Target, a DUF402 domain-containing protein from Nocardioides (possibly one domain of it): MSRRSAMMMEPGTRMTLMCYTDTHGYGWQHVDLFVHDASGHELDWVHWEVSGDGPEIADRVTSRVEPSLRRTSEWRHAVSASGMDYWTADASWEDA

Starting nanobody (VHH), numbered sequentially rather than by an antibody scheme: EVQLVESGGGLVQAGGSLRLSCVASGITVSDSLLAWYRQPPGNERDWVATISRRGTYYADSVKGRFTVSRDNAKNTLYLQMNSLEPEDTATYYCWDYYRLIWGQGTLVTVSS

The two are predicted to dock like this:
């Protein structure tokens, strides 16, 4: 999907990018974009496959697939309960 | 502790139907973003379907044949699979996007 979501952006809407390390070799490598309202309720979810692990590849593929989407924070690293490394970052649509 | 446990897999003939279950504990399925993935033998783990508060989403290869749903009273996610094809043979996993956990998987084998 190379087109910006057509969803109307209300004040307080938050978008979060997430990417991962495929620690177990499942061949599962993708980016998720979560969209929530000001109250934390889910508004939308979109995903796309990436060619490898981690933030650098996530940024590269995201800029190609969704050129109107801008990461607006540094990537924040964490480890899931199952030991999977992942990163989150804030995002917003660039003005069209 | 969050746990997802899949069941309902088995051997089925092409054209047949099967319903998979994913029983959740430690989370409320109605408040979660949950998905089914599948991993064919020797292949990558592919996205199948996602259910959210707002609706359901499907990979093109399963649209019209598979239905994801949930039973909030049983805290269970379902995947109804109809018109099964040999290419649907895989281990099926449920996934929680918010807690970043997988279930153990349940094997579906579709024979011709």
């Amino acid at each position: 999907m190379s087109r910006r979501s057509a969803m109307m952006m209300e004040p307080g809407t938050r978008m979060t990018l997430m990417c991962y390390t495929d620690t177990h070799g499942y061949g599962w490598q993708h980016v998720d974009l979560f969209v929530h309202d000001a109250s934390g309720h889910e508004l939308d979810w979109v995903h796309w496959e990436v060619s490898g692990d981690g933030p650098e590849i996530a940024d590269r593929v995201t800029s190609r697939v969704e050129p109107s989407l801008r990461r607006t924070s540094e990537w924040r690293h964490a480890v899931s309960a199952s030991g999977m490394d992942y990163w989150t970052a804030d995002a917003s649509w660039e003005d069209a | 502790e969050v746990q997802l446990v899949e069941s309902g897999g088995g051997l089925v003939q092409a054209g047949g139907s099967l319903r998979l279950s994913c029983v959740a504990s430690g989370i409320t399925v109605s408040d979660s973003l949950l998905a089914w993935y599948r991993q064919p033998p020797g292949n990558e783990r592919d996205w199948v379907a996602t259910i959210s508060r707002r609706g359901t989403y499907y990979a093109d290869s399963v649209k019209g044949r598979f239905t994801v749903s949930r039973d909030n009273a049983k805290n269970t996610l379902y995947l109804q699979m109809n018109s099964l094809e040999p290419e649907d043979t895989a281990t099926y996993y449920c996934w929680d996007y918010y807690r970043l956990i997988w279930g153990q998987g349940t094997l579906v084998t579709v024979s011709s």

The site lies mostly on target strands. It includes the aromatic Tyr20, Phe34, Trp45 and Tyr86, with Met18 and Met84, and loops contribute Trp28 and the acidic Glu42. At the start, the binder's CDR2 sits along target residues 41 to 45, its CDR3 reaches from Phe34 to the methionines, and its framework meets the Trp28 loop.

All structures and outcomes here are computed, and nothing is measured in the lab. Each candidate adds mutations to the parent, the best design so far, and is compared with it.

With R53Y/Y97S/L100I, predicted binding is reduced. In the parent, binder Arg53 meets target His41 and Glu42, Tyr97 lies against target Asp32, Phe34 and Trp45, and Leu100 touches target Met18, Ser80 and Tyr86. The candidate cannot be placed reliably. Serine would remove a broad aromatic surface at 97, a plausible cost, though the three effects cannot be separated.

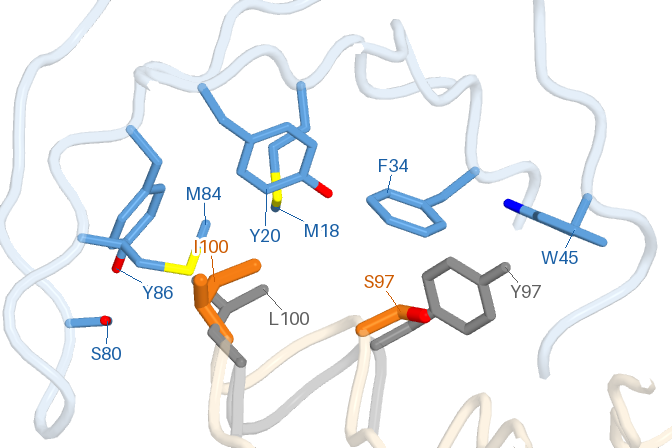
L100I and Y97S near target Met18, Phe34, Trp45 and Tyr86, with old side chains gray, new ones orange and target residues blue. Throughout, dashed lines are the polar contacts of just the one model drawn; the description keeps to bonds found in a majority of the models.

S52A/R53I/R54E gives a large predicted loss. Binder Ser52 only grazes target Glu42 in the parent, while Arg54 rests on target Leu43 and hydrogen-bonds to its backbone. No dependable pose emerges for the candidate. Trading two positive charges for a hydrophobe and an acid may be a poor match for target Glu42 and Asp44.

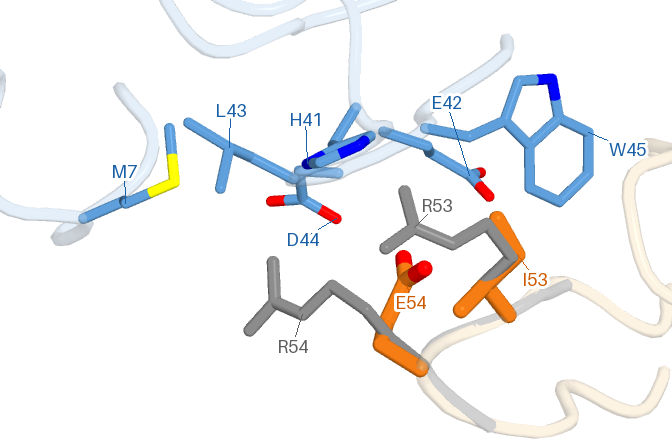
R54E and R53I, overlaid on the parent's pose, near target His41, Glu42, Leu43 and Asp44.

Computed binding goes down sharply for Y57T/Y98R/L100M. The parent sets binder Tyr57 against target Trp45 and Tyr98 against target Phe34, with a hydrogen bond from Tyr98 to target His36. The candidate's placement is uncertain. It gives up both rings and puts a more flexible chain at 100, and any of these could contribute.

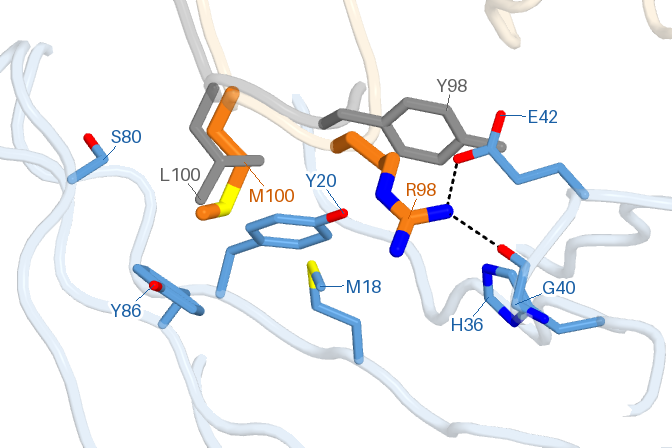
L100M and Y98R near target Met18, Tyr20, His36 and Glu42.

L33F/L100I is favored by the calculation and becomes the parent. In CDR1, binder Phe33 keeps leucine's contacts with target Phe34 and Trp45 and also reaches Glu42. Binder Ile100 adds target Tyr20 and Met84 to its neighbors, and its backbone hydrogen-bonds to Ser80 and Ser82. Fuller hydrophobic packing may help, but the whole pose shifts, so neither mutation can take the credit. In the shift, binder Ser52 gains a hydrogen bond to target Glu42 and Arg45 loses one to target Tyr26.

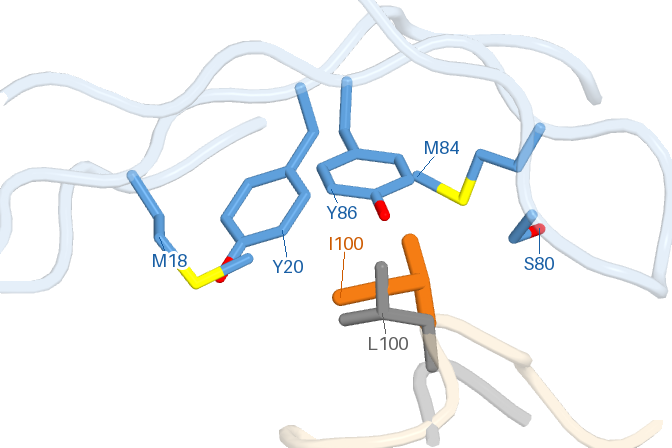
L100I among target Met18, Tyr20, Ser80, Met84 and Tyr86.

W95F is expected to be a much weaker binder. The parent's Trp95, in CDR3, touches target Tyr20, His30 and Met84, whereas phenylalanine holds no consistent contact. Binder Tyr37 and Trp102 also lose target His30, though Tyr37 picks up Trp28. The smaller ring apparently cannot span the space that the indole fills.

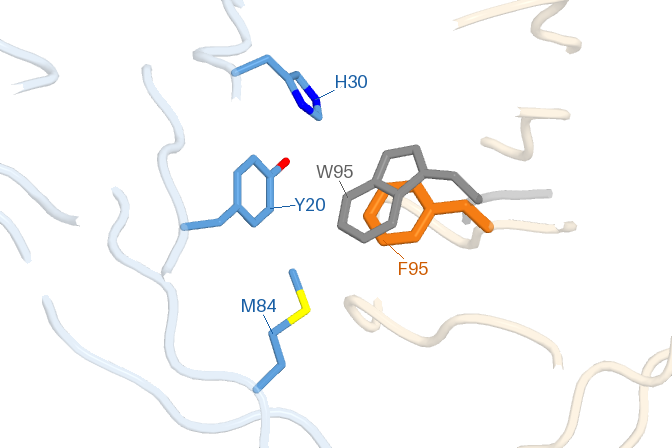
W95F beside target Tyr20, His30 and Met84.

For Y57W/Y97W, predicted binding is greatly reduced. Both binder tyrosines lie against target Trp45 in the parent, and Tyr97 also meets Asp32 and Phe34. The candidate has no trustworthy pose. Two larger rings could crowd this surface, although either might be enough.

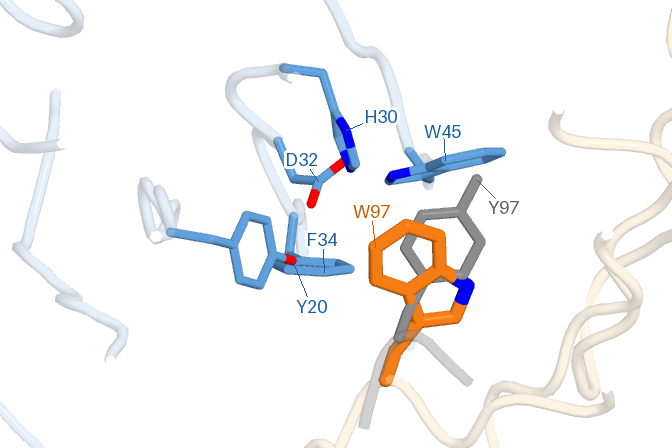
Y97W near target Asp32, Phe34 and Trp45.

W95Q brings a large predicted loss. The binder's indole against target Tyr20, His30 and Met84 gives way to a flexible amide, and the complex is no longer modelled with confidence. Since phenylalanine also fares badly, the position seems to need tryptophan's size and shape, beyond just a ring or a hydrogen-bond donor.

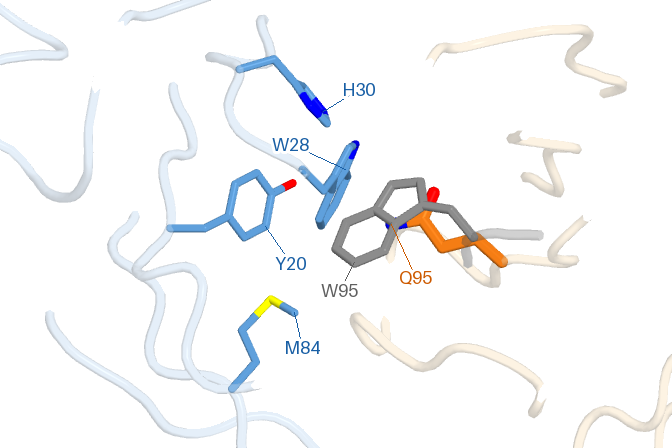
W95Q beside target Tyr20, Trp28, His30 and Met84.

Y97W alone is strongly disfavored by the calculation. With no reliable pose, the new contacts are unknown, but this mutation could account for the Y57W/Y97W result by itself. The space against target Asp32, Phe34 and Trp45 probably fits tyrosine closely. Tryptophan is bulkier and also lacks the hydroxyl.

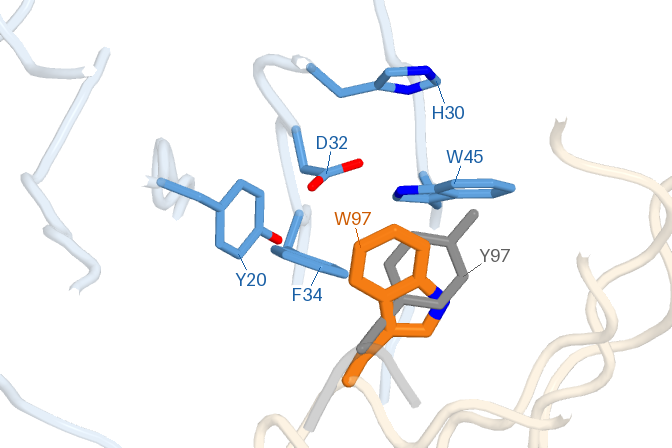
Y97W on its own, near target His30, Asp32, Phe34 and Trp45.

Predicted binding is improved by F33L/S52G/R53A, which is carried forward. Binder Leu33 returns to target Phe34 and Trp45 without reaching Glu42, and Gly52 gives up serine's hydrogen bond to Glu42. Where Arg53 only brushed that glutamate, Ala53 rests against it and hydrogen-bonds through the backbone. Binder Tyr37 also moves from target His30 to a hydrogen bond with Trp28. Smaller side chains may let CDR2 settle closer, though no single mutation is isolated.

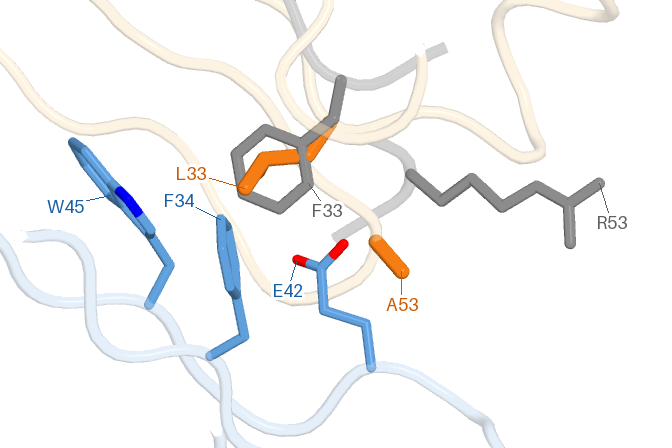
F33L and R53A near target Phe34, Glu42 and Trp45.

T50F/Y98F/I100N sends computed binding far down. In the parent, binder Thr50 touches target Trp45, Tyr98 hydrogen-bonds to target His36 and Glu42, and Ile100 sits among the target's methionines and tyrosines. The candidate finds no convincing pose. Added bulk at 50, the missing hydroxyl at 98 and a polar amide in a hydrophobic patch are all possible causes.

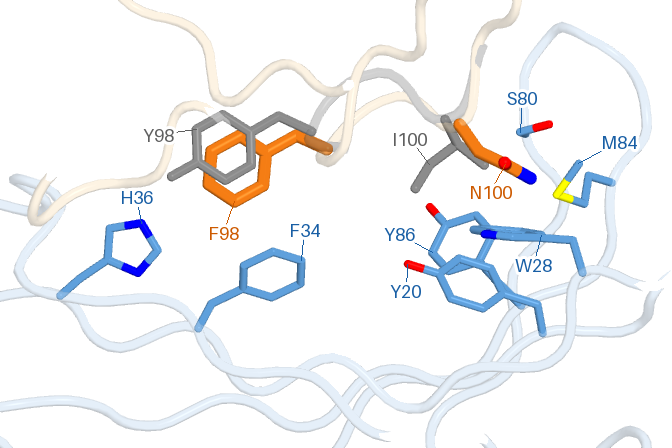
Y98F and I100N, overlaid on the parent's pose, near target Phe34, His36, Met84 and Tyr86.

A large predicted loss accompanies L33I/A53S/Y97P. Binder Ile33 leaves target Phe34 for Glu42 and Asp44 while keeping Trp45, and Ser53 loses alanine's backbone hydrogen bond to Glu42. Pro97 still touches target Phe34 and Trp45, but not Asp32. Binder Trp47 and Tyr57 both come off target Trp45, and a new salt bridge from binder Arg99 to Glu42 apparently cannot make up for the disrupted aromatic packing.

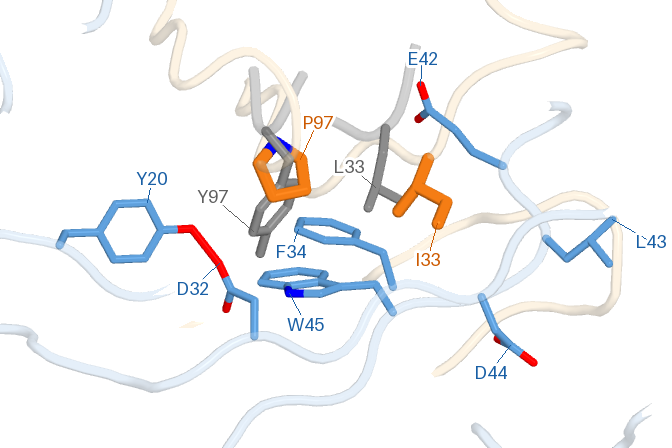
Y97P and L33I near target Asp32, Phe34, Glu42 and Trp45.

R54G yields a predicted gain and becomes the parent. Binder Arg54 lay against target Glu42 and Leu43, whereas glycine makes a backbone hydrogen bond to Glu42, and binder Leu33 now reaches that residue too. As the only change, this mutation earns the credit. Glycine's conformational freedom probably lets the CDR2 backbone turn toward the glutamate, even though a positive charge near an acid is lost.

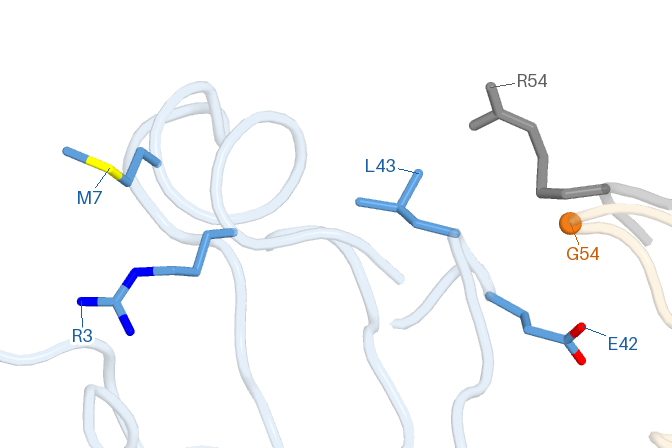
R54G near target Met7, Glu42 and Leu43.

G52V/G54R/Y57K leaves predicted binding essentially unchanged, so the parent stays. Binder Val52 touches target Glu42, Asp44 and Trp45, much more than glycine does. Arg54 trades the backbone bond to Glu42 for a salt bridge with target Asp44 and contacts with Met8 and Leu43. Lys57 turns tyrosine's hydrogen bond with Asp44 into a salt bridge, keeping both the packing and the backbone bond at Trp45. These additions may be offset in CDR3, where binder Trp95 loses target Met84 and Tyr98 loses Phe34 and its bond to Glu42.

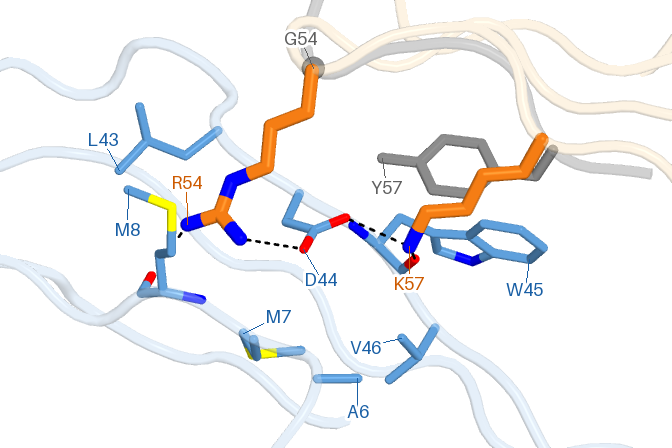
G54R and Y57K near target Met8, Leu43, Asp44 and Trp45.

G52P/A53K is expected to bind far more weakly. Binder Pro52 skims target Glu42 as glycine does, and Lys53 keeps the backbone hydrogen bond to it. However, binder Gly54 loses its own bond to Glu42, and Leu33 loses contact with it. Proline may stiffen the loop unhelpfully, but these modest changes do not fully explain so large a drop.

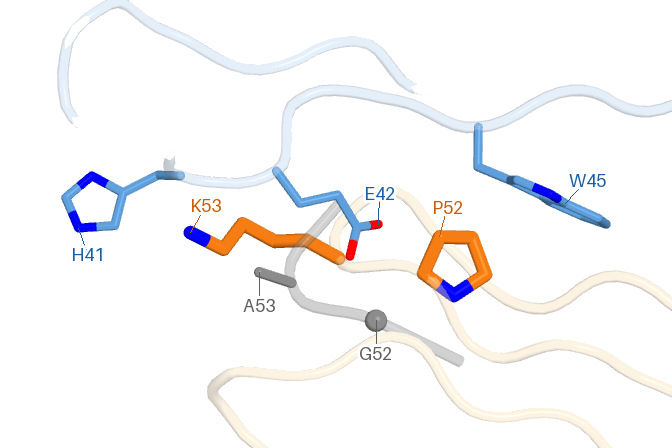
A53K and G52P near target His41, Glu42 and Trp45.

The calculation strongly disfavors T50R/Y57D/I100V. Binder Arg50 stays on target Trp45 and adds a salt bridge to Glu42, and Val100 keeps all of isoleucine's neighbors. Asp57, however, loses tyrosine's packing on Trp45 and its hydrogen bonds to Asp44 and the Trp45 backbone. Binder Trp47 also leaves target His47, and Gly54 no longer bonds to Glu42. A short acid near target Asp44 is the likeliest problem, though it is not tested alone.

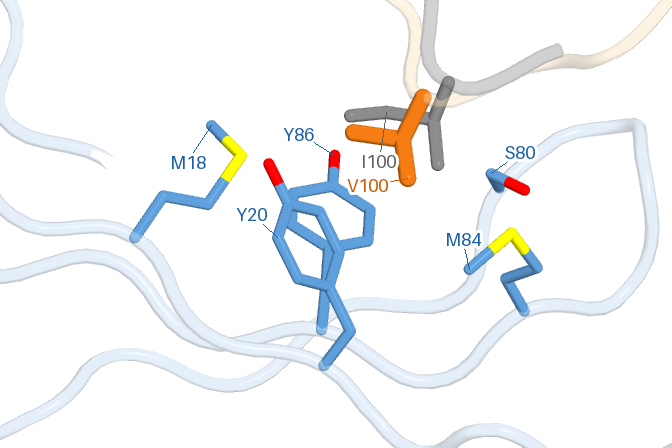
I100V among target Met18, Tyr20, Ser80, Met84 and Tyr86.

With I100L, computed binding is about level, and isoleucine is retained. Binder Leu100 keeps target Ser80, Met84 and Tyr86 but loses Met18 and Tyr20, and binder Trp95 also loses Tyr20. The patch seems to accept either isomer, which cautions against attributing the L33F/L100I gain to isoleucine alone.

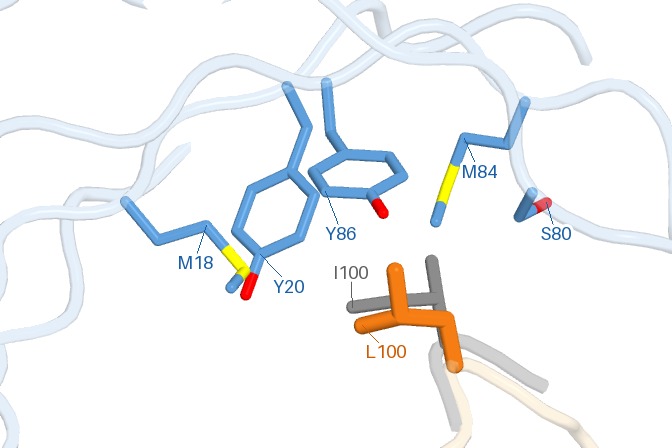
I100L among target Met18, Tyr20, Ser80, Met84 and Tyr86.

The best design overall is the R54G candidate, which carries S52G/R53A/R54G/L100I relative to the start. Its predicted binding is greatly improved, and its interface is modelled with confidence.

Final sequence: EVQLVESGGGLVQAGGSLRLSCVASGITVSDSLLAWYRQPPGNERDWVATIGAGGTYYADSVKGRFTVSRDNAKNTLYLQMNSLEPEDTATYYCWDYYRIIWGQGTLVTVSS

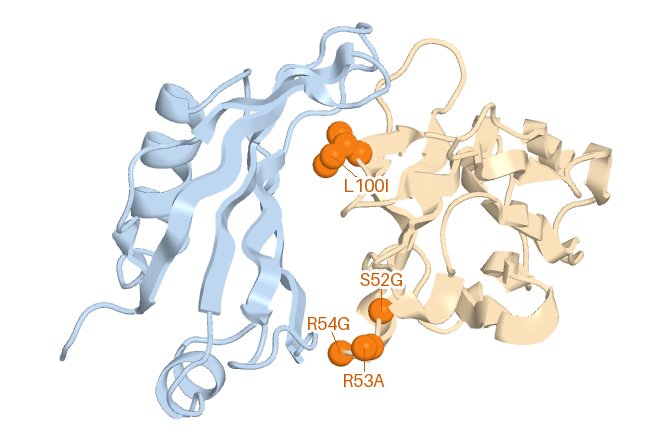
The final complex, with the target pale blue, the binder pale orange and side chains that differ from the start as orange spheres.

Against this target, the predictions favor an aromatic CDR3. The clearest preferences are binder Trp95, against target Tyr20, Trp28 and Met84, and Tyr97, against Asp32, Phe34 and Trp45. Binder Tyr98 adds hydrogen bonds to target His36 and Glu42, and position 100 suits isoleucine or leucine beside Met84 and Tyr86. Binder Leu33, Trp47 and Thr50 help cover target Trp45, while the framework's Tyr37 and Trp102 meet target Trp28.

In CDR2, the predictions favor a small, flexible Gly52, Ala53 and Gly54, with the last two bonding to target Glu42 through the backbone. Valine at 52 with arginine at 54 and lysine at 57 does about as well in the calculation. Position 57 appears to need a side chain long enough to lie on target Trp45 and able to bond to Asp44. The changes to avoid are phenylalanine or glutamine at 95 and tryptophan at 97. On the less direct evidence of combined mutations, the predictions also discourage acids at 54 or 57, proline at 52 or 97, and a polar residue at 100.